An exposed β-strand poses a chemical problem: its backbone offers hydrogen bonds to almost any partner strand, so a binder must rely on side chains to recognize it. The site here, on S-adenosylmethionine decarboxylase proenzyme from a Thermoprotei archaeon, is such a strand, with a helix nearby. All structures and binding outcomes below come from computation, not experiment.

The target: MRVIRSVTEDIVEQDTVVGKHVYANMYGFDDPDLLRNEGKLKEVLLEAARLANMTVADVLSITRTDGVSVVVLVIESHLAIHTWVKERYATLDIYTCGIKSDPWKAFDHIIHKLKPKFYTVNYVDRSSQPTPSPGL

The starting minibinder: GLRVRVTVEMRLRNVTADADASVDDDGNFRVRVEFRRDGRLVSAFRLGLRDLTEAEIRSLRVEVVISRDDDALVRVDVEVEYD

Predicted structure:
């Protein structure tokens, strides 16, 4: 399914680029077979993108000796997962520039399907309007 | 016992912080820290841990402290511990 943003409503707002980036570390999967299942991981990420109101353009994936990598290209950005089966570990990236897309919905879906024992996740605003930088 | 300490700092003017921690009936523990400027989410951190036992849940001690030193530093400390 492809969502095309209406141009007439937002032309005046193009000075602002929205960027919403979620990235996560996931640990301790009960079923390590999920981490080696390229087809299932693709299915999970594609559904996550759909639920998050993102428009999928392409999907690339590879089975490595130690796990799987899947990258989903969406119109404004991407989702990616990388797994390490032996370590029961995965990393996740969800980046979207769409005003109506919600990377947290994609994240929640992926967590629900893969069920890591433990996760940490960060969000960073990557919009073109200046925001205060995190200080040192 | 379980010991988790999360310290998040942001050195920004006009930033507010919000944080909470919770455990549900199924033993899922979550921490959420969010930093906002003028209502816009600037940064966030979340942590989740599944399948805590009833005894672990009963003995949880959770402390969330949000502090602001000076005009630039916002610090959020979340400390979770059980014996």
């Amino acid at each position: 399914m492809r969502v095309i943003r209406s141009v007439t409503e937002d032309i005046v707002e193009q000075d602002t680029v929205v960027g919403k980036h979620v990235y996560a570390n996931m640990y301790g999967f009960d079923d390590p077979d999920l981490l080696r299942n390229e087809g299932k991981l693709k299915e999970v990420l594609l559904e996550a993108a759909r639920l998050a109101n993102m428009t999928v353009a392409d999907v690339l994936s590879i089975t490595r000796t130690d796990g799987v990598s899947v990258v989903v290209l969406v119109i404004e950005s991407h989702l990616a997962i990388h797994t390490w089966v032996k370590e029961r570990y995965a990393t996740l990236d969800i980046y979207t520039c769409g005003i109506k897309s919600d990377p947290w919905k994609a994240f929640d879906h992926i967590i629900h399907k893969l069920k890591p024992k433990f996760y940490t996740v960060n969000y960073v605003d990557r919009s073109s309007q200046p925001t205060p930088s995190p200080g040192l | 016992g379980l010991r988790v300490r999360v310290t998040v700092e942001m050195r920004l003017r006009n930033v507010t912080a919000d944080a909470d921690a919770s455990v549900d009936d199924d033993g899922n523990f979550r921490v959420r820290v969010e930093f906002r400027r003028d209502g816009r989410l600037v940064s966030a951190f979340r942590l989740g841990l599944r399948d805590l036992t009833e005894a672990e849940i009963r003995s949880l001690r959770v402390e969330v402290v949000i502090s602001r030193d000076d005009d630039a530093l916002v610090r959020v400390d979340v400390e979770v511990e059980y014996d």

The binder's fourth strand pairs with the target from Lys117 to Asp125. Substitutions always refer to the binder, and each candidate is built on and compared with the best design so far.

What does L12H+F45H do?

Prediction: A large loss, with no reliable pose. Binder Leu12 had rested on target Pro132, and Phe45 on target Thr120. Histidine is more polar than either and may suit those contacts poorly.

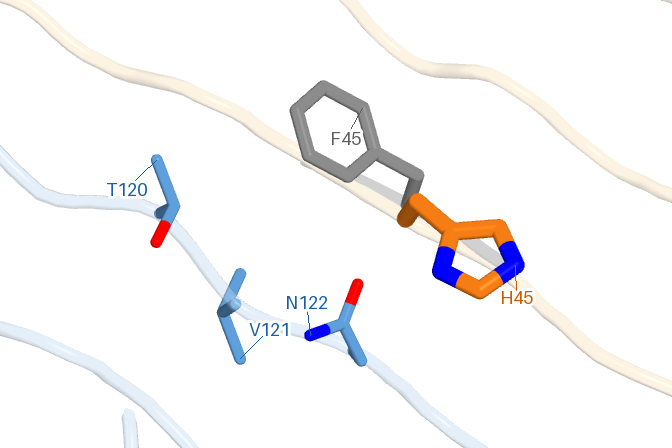
F45H near target Thr120, Val121 and Asn122, with the old side chain gray, the new one orange and target residues blue. Each close-up shows one of several predicted models, with close polar atoms joined by dashes; the discussion ignores those that don't recur across predictions.

How does R40L+F45M+G48Y fare?

Prediction: It ranks worse. Leucine cannot keep binder Arg40's salt bridge to target Asp125, and Met45 meets target Asn122 instead of Thr120. Tyr48 adds packing on target Tyr119, but the binder shifts position.

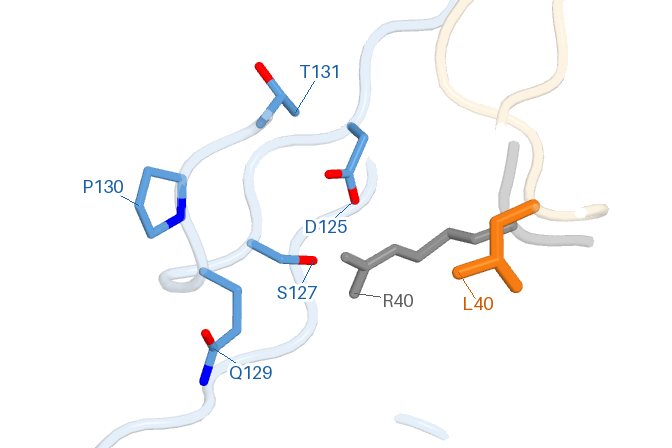
R40L near target Asp125, Ser127 and Gln129.

What about R11E+A44L?

Prediction: The pair is expected to diminish binding. Position 11 has no lasting target contact with either charge. Leu44 keeps the backbone bond to target Tyr123 and adds packing against that residue and Trp104, yet the pose moves, perhaps to accommodate the bulk.

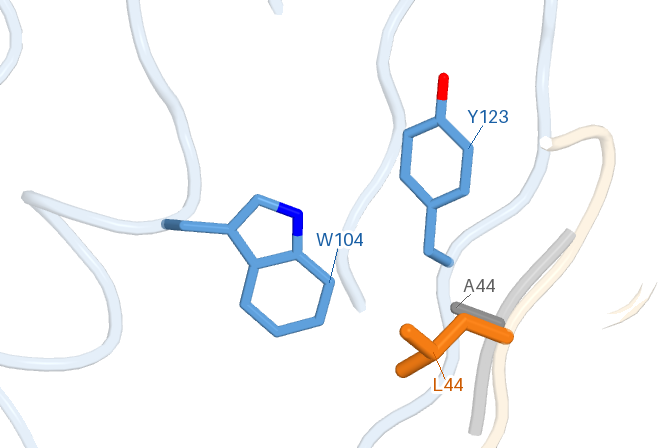
A44L beside target Trp104 and Tyr123.

Where does L12I+R37I+F45N land?

Prediction: Far behind, with no dependable placement. Binder Arg37 only grazed the target's tail, whereas Leu12 and Phe45 made packing contacts. Small, polar asparagine may be a poor replacement for a ring against target Thr120.

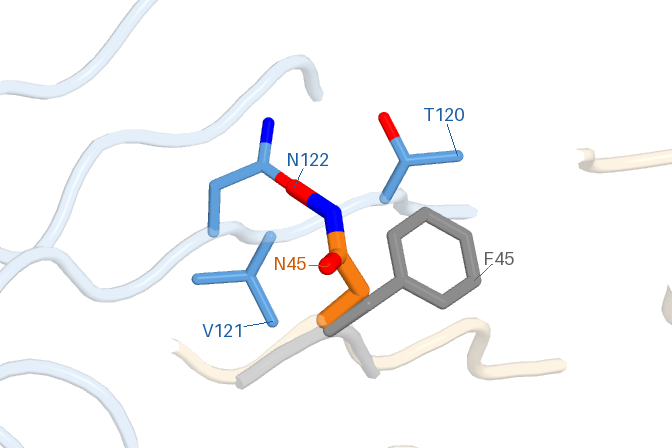
F45N near target Thr120, Val121 and Asn122.

What comes of R13S+R30Q+G48E?

Prediction: A steep loss, and again the complex is uncertain. Binder Arg13 had no persistent contact and Arg30 only brushed target Tyr119. Glu48 puts a charged side chain where glycine bonded to that tyrosine's backbone, a possible but unproven cause.

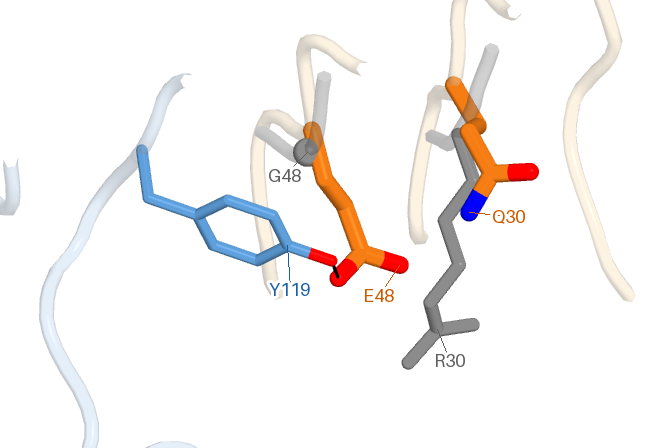
G48E and R30Q around target Tyr119.

How does S43N+R68L compare?

Prediction: It ranks better and is carried forward. Binder Ser43 had hydrogen-bonded to the backbone of target Tyr123, while Asn43 only skims Tyr123 and Val124. Position 68 stays out of contact. The pose shifts, but these contacts do not explain the gain.

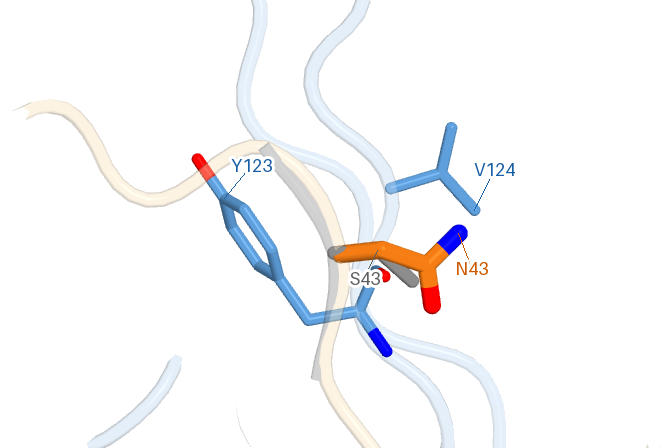
S43N beside target Tyr123 and Val124.

What happens with N14G+S67E?

Prediction: Modelled binding falls sharply. Glycine removes binder Asn14's packing on target Pro134 and may loosen the loop. Position 67 makes no steady contact before or after, while binder Val4 loses its hold on target Phe118.

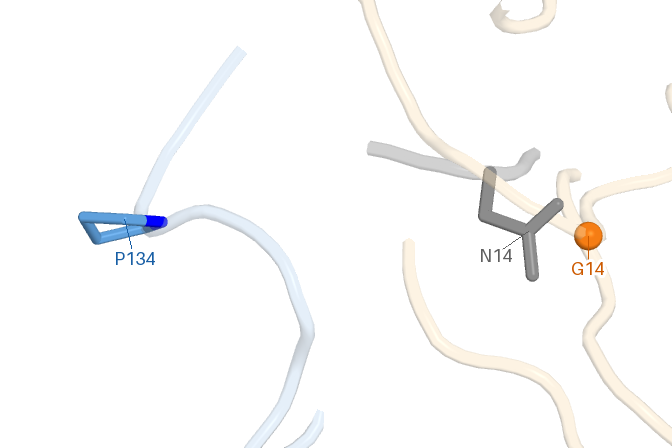
N14G near target Pro134.

And L2F+R30E+F45Y?

Prediction: A gain, making this the best design so far. Binder Phe2 reaches target Phe118, which leucine did not, plausibly helped by its broad aromatic face. Glu30 retains the hydrogen bond Arg30 now makes to target Tyr119 and adds packing there. Tyr45 keeps a ring on target Thr120, and binder Arg50 settles against target Pro116 and Tyr119. No single substitution can claim the credit.

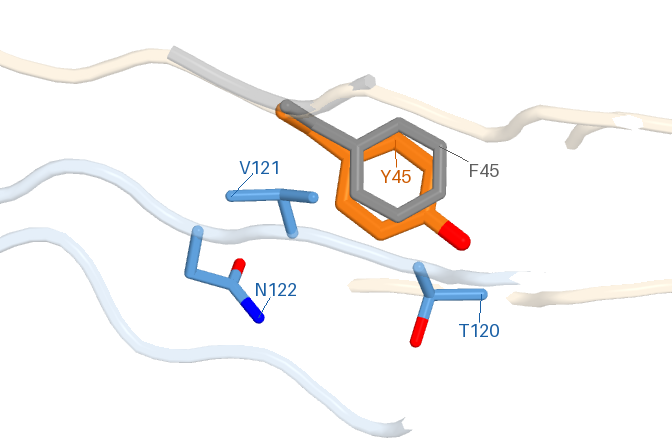
F45Y near target Thr120, Val121 and Asn122.

What is the effect of Y45V+R50M?

Prediction: It ranks worse. Valine gives up the ring's contact with target Thr120, and binder Leu47 leaves target Phe118. Met50 removes a positive charge near target Lys115 and reaches Ile111 and His112, but loses Arg50's packing and one hydrogen bond at target Lys117.

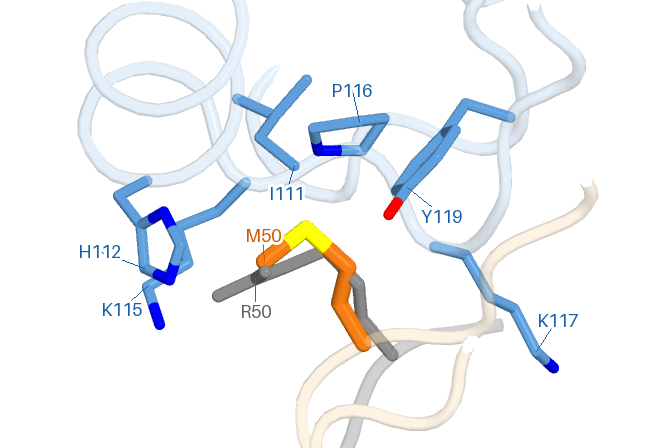
R50M among target Ile111, His112, Lys115 and Lys117.

How does V8A+R50Y turn out?

Prediction: Binding is expected to diminish greatly. Alanine drops binder Val8's faint contact with target Asn122. Tyr50 keeps the hydrogen bonds to target Lys117 but loses Pro116 and Tyr119, suggesting that a stiff ring follows this surface less well than flexible arginine.

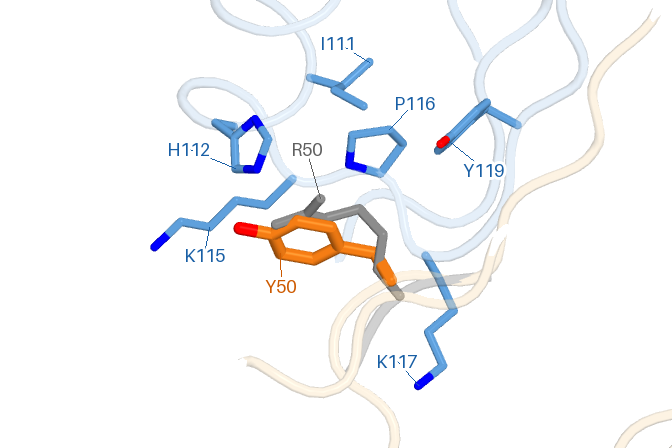
R50Y among target Lys115, Pro116, Lys117 and Tyr119.

What does E30L+A44L bring?

Prediction: A large loss. Leucine cannot reproduce binder Glu30's hydrogen bond to target Tyr119 and hardly reaches the ring, which binder Arg50 also stops packing against. Leu44 again meets target Trp104 and Tyr123, without making up the difference.

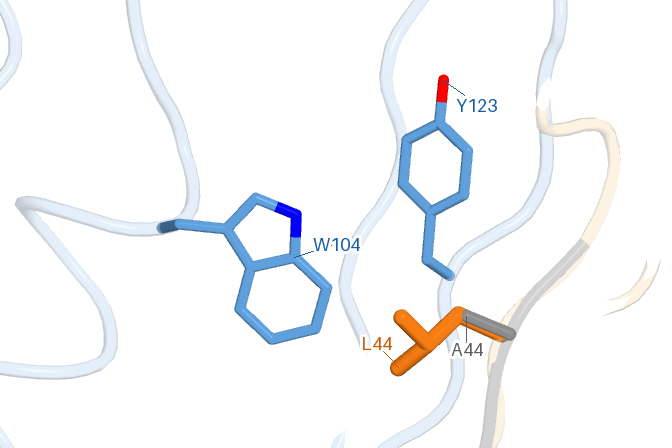
A44L beside target Trp104 and Tyr123.

How about V42I+Y45F?

Prediction: It ranks much worse. Binder Ile42 keeps the backbone bond to target Asp125 and adds contact with Thr131. Phe45 still lies on target Thr120, though binder Val4 leaves target Phe118. These modest changes do not readily explain so large a drop.

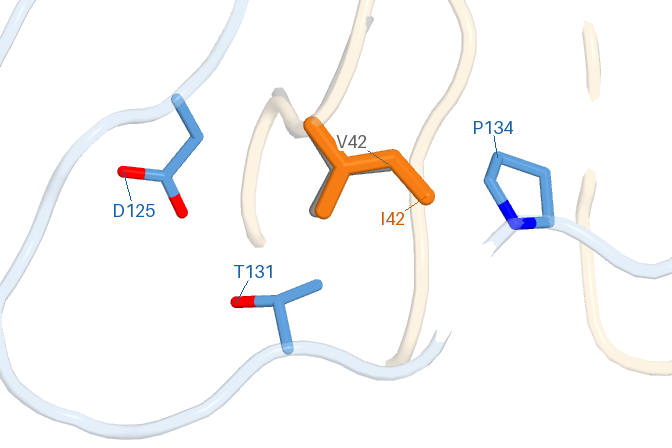
V42I near target Asp125, Thr131 and Pro134.

What follows from L41M+L49K?

Prediction: Expected binding weakens substantially. Binder Met41 keeps target Tyr123 and also reaches Trp104. Lys49, however, largely surrenders leucine's packing on target Phe118. Trading that hydrophobic contact for a charge probably hurts, despite new salt bridges elsewhere.

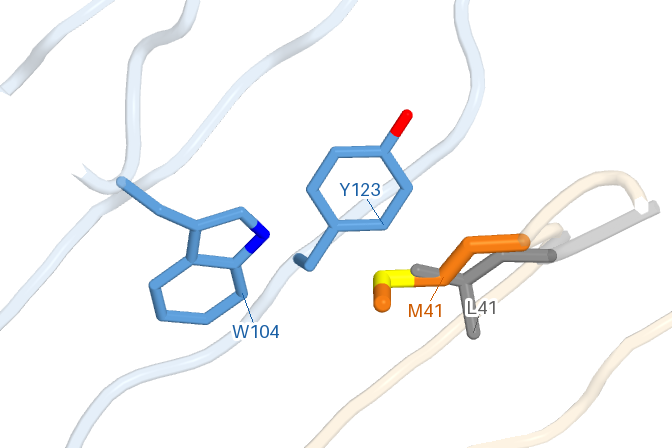
L41M beside target Trp104 and Tyr123.

Where does R40I+G48Y rank?

Prediction: Far lower. Binder Arg40 has no steady contact in this comparison, and neither does isoleucine. Tyr48 packs on target Tyr119, but the pose shifts and binder Glu30 loses its contacts with that ring. The new side chain may be competing for the same space.

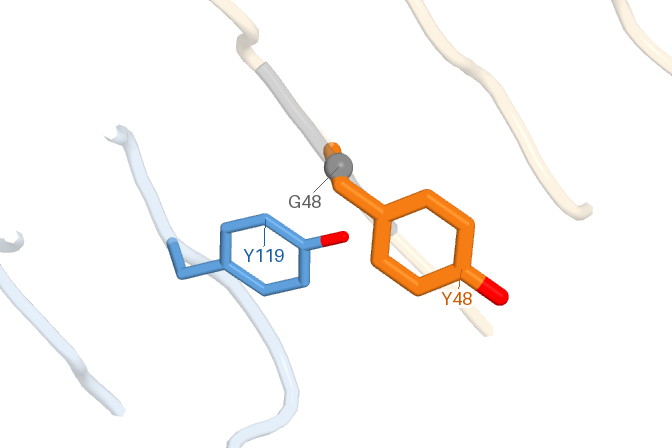
G48Y beside target Tyr119.

What does V42R+G48M change?

Prediction: It is a loss, even though binder Arg42 gains a salt bridge to target Asp125. Met48 behaves like the tyrosine before it: it packs on target Tyr119, the pose moves, and binder Glu30 loses contact. Binder Val4 also parts from target Phe118.

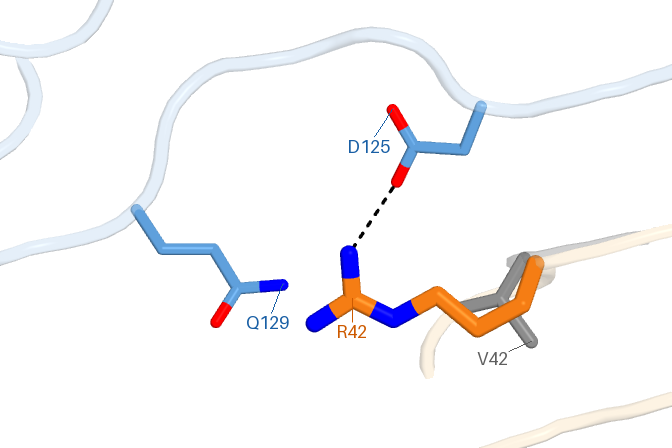
V42R near target Asp125 and Gln129.

How does R13H+A72G do?

Prediction: The pair is predicted to boost binding and is kept. Neither binder position has a lasting target contact before or after, so the interface offers no direct explanation.

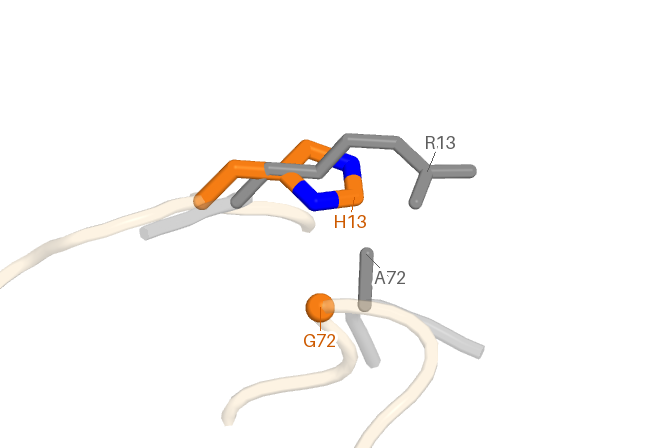
R13H and A72G, with no target residue close enough to draw.

That candidate is the overall best, combining L2F+R13H+R30E+S43N+F45Y+R68L+A72G. It ranks far above the start, and its interface is predicted with confidence.

The final sequence: GFRVRVTVEMRLHNVTADADASVDDDGNFEVRVEFRRDGRLVNAYRLGLRDLTEAEIRSLRVEVVISLDDDGLVRVDVEVEYD

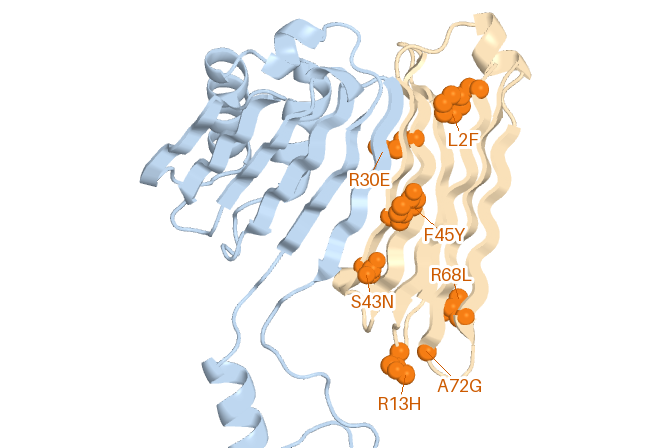
The whole final complex, with the target pale blue, the binder pale orange and side chains that differ from the start as orange spheres.

What does this target want? The predictions favor a paired strand, with binder positions 42, 44, 46, 48 and 50 bonding to the backbones of target Asp125, Tyr123, Val121, Tyr119 and Lys117. They favor hydrophobic cover for target Phe118, supplied by binder Phe2, Val4, Leu47 and Leu49, along with a ring at position 45 against target Thr120 and a hydrogen-bonding side chain such as Glu30 at target Tyr119. The binder's long Arg46 lies on target Trp104 and Val121, and its Arg50 spans target Lys115 to Tyr119. At the other end, binder Leu41 covers target Tyr123, and Arg40 forms a salt bridge to target Asp125 in some models.

Because substitutions came in groups, the cautions are inferences. The predictions favor keeping binder Gly48 and Ala44 small, retaining Val42 and Arg50, and avoiding lysine at 49 or histidine and asparagine at 45. Extra contacts along the paired strand repeatedly appear in lower-ranked candidates, so a larger side chain is worth checking for what it displaces.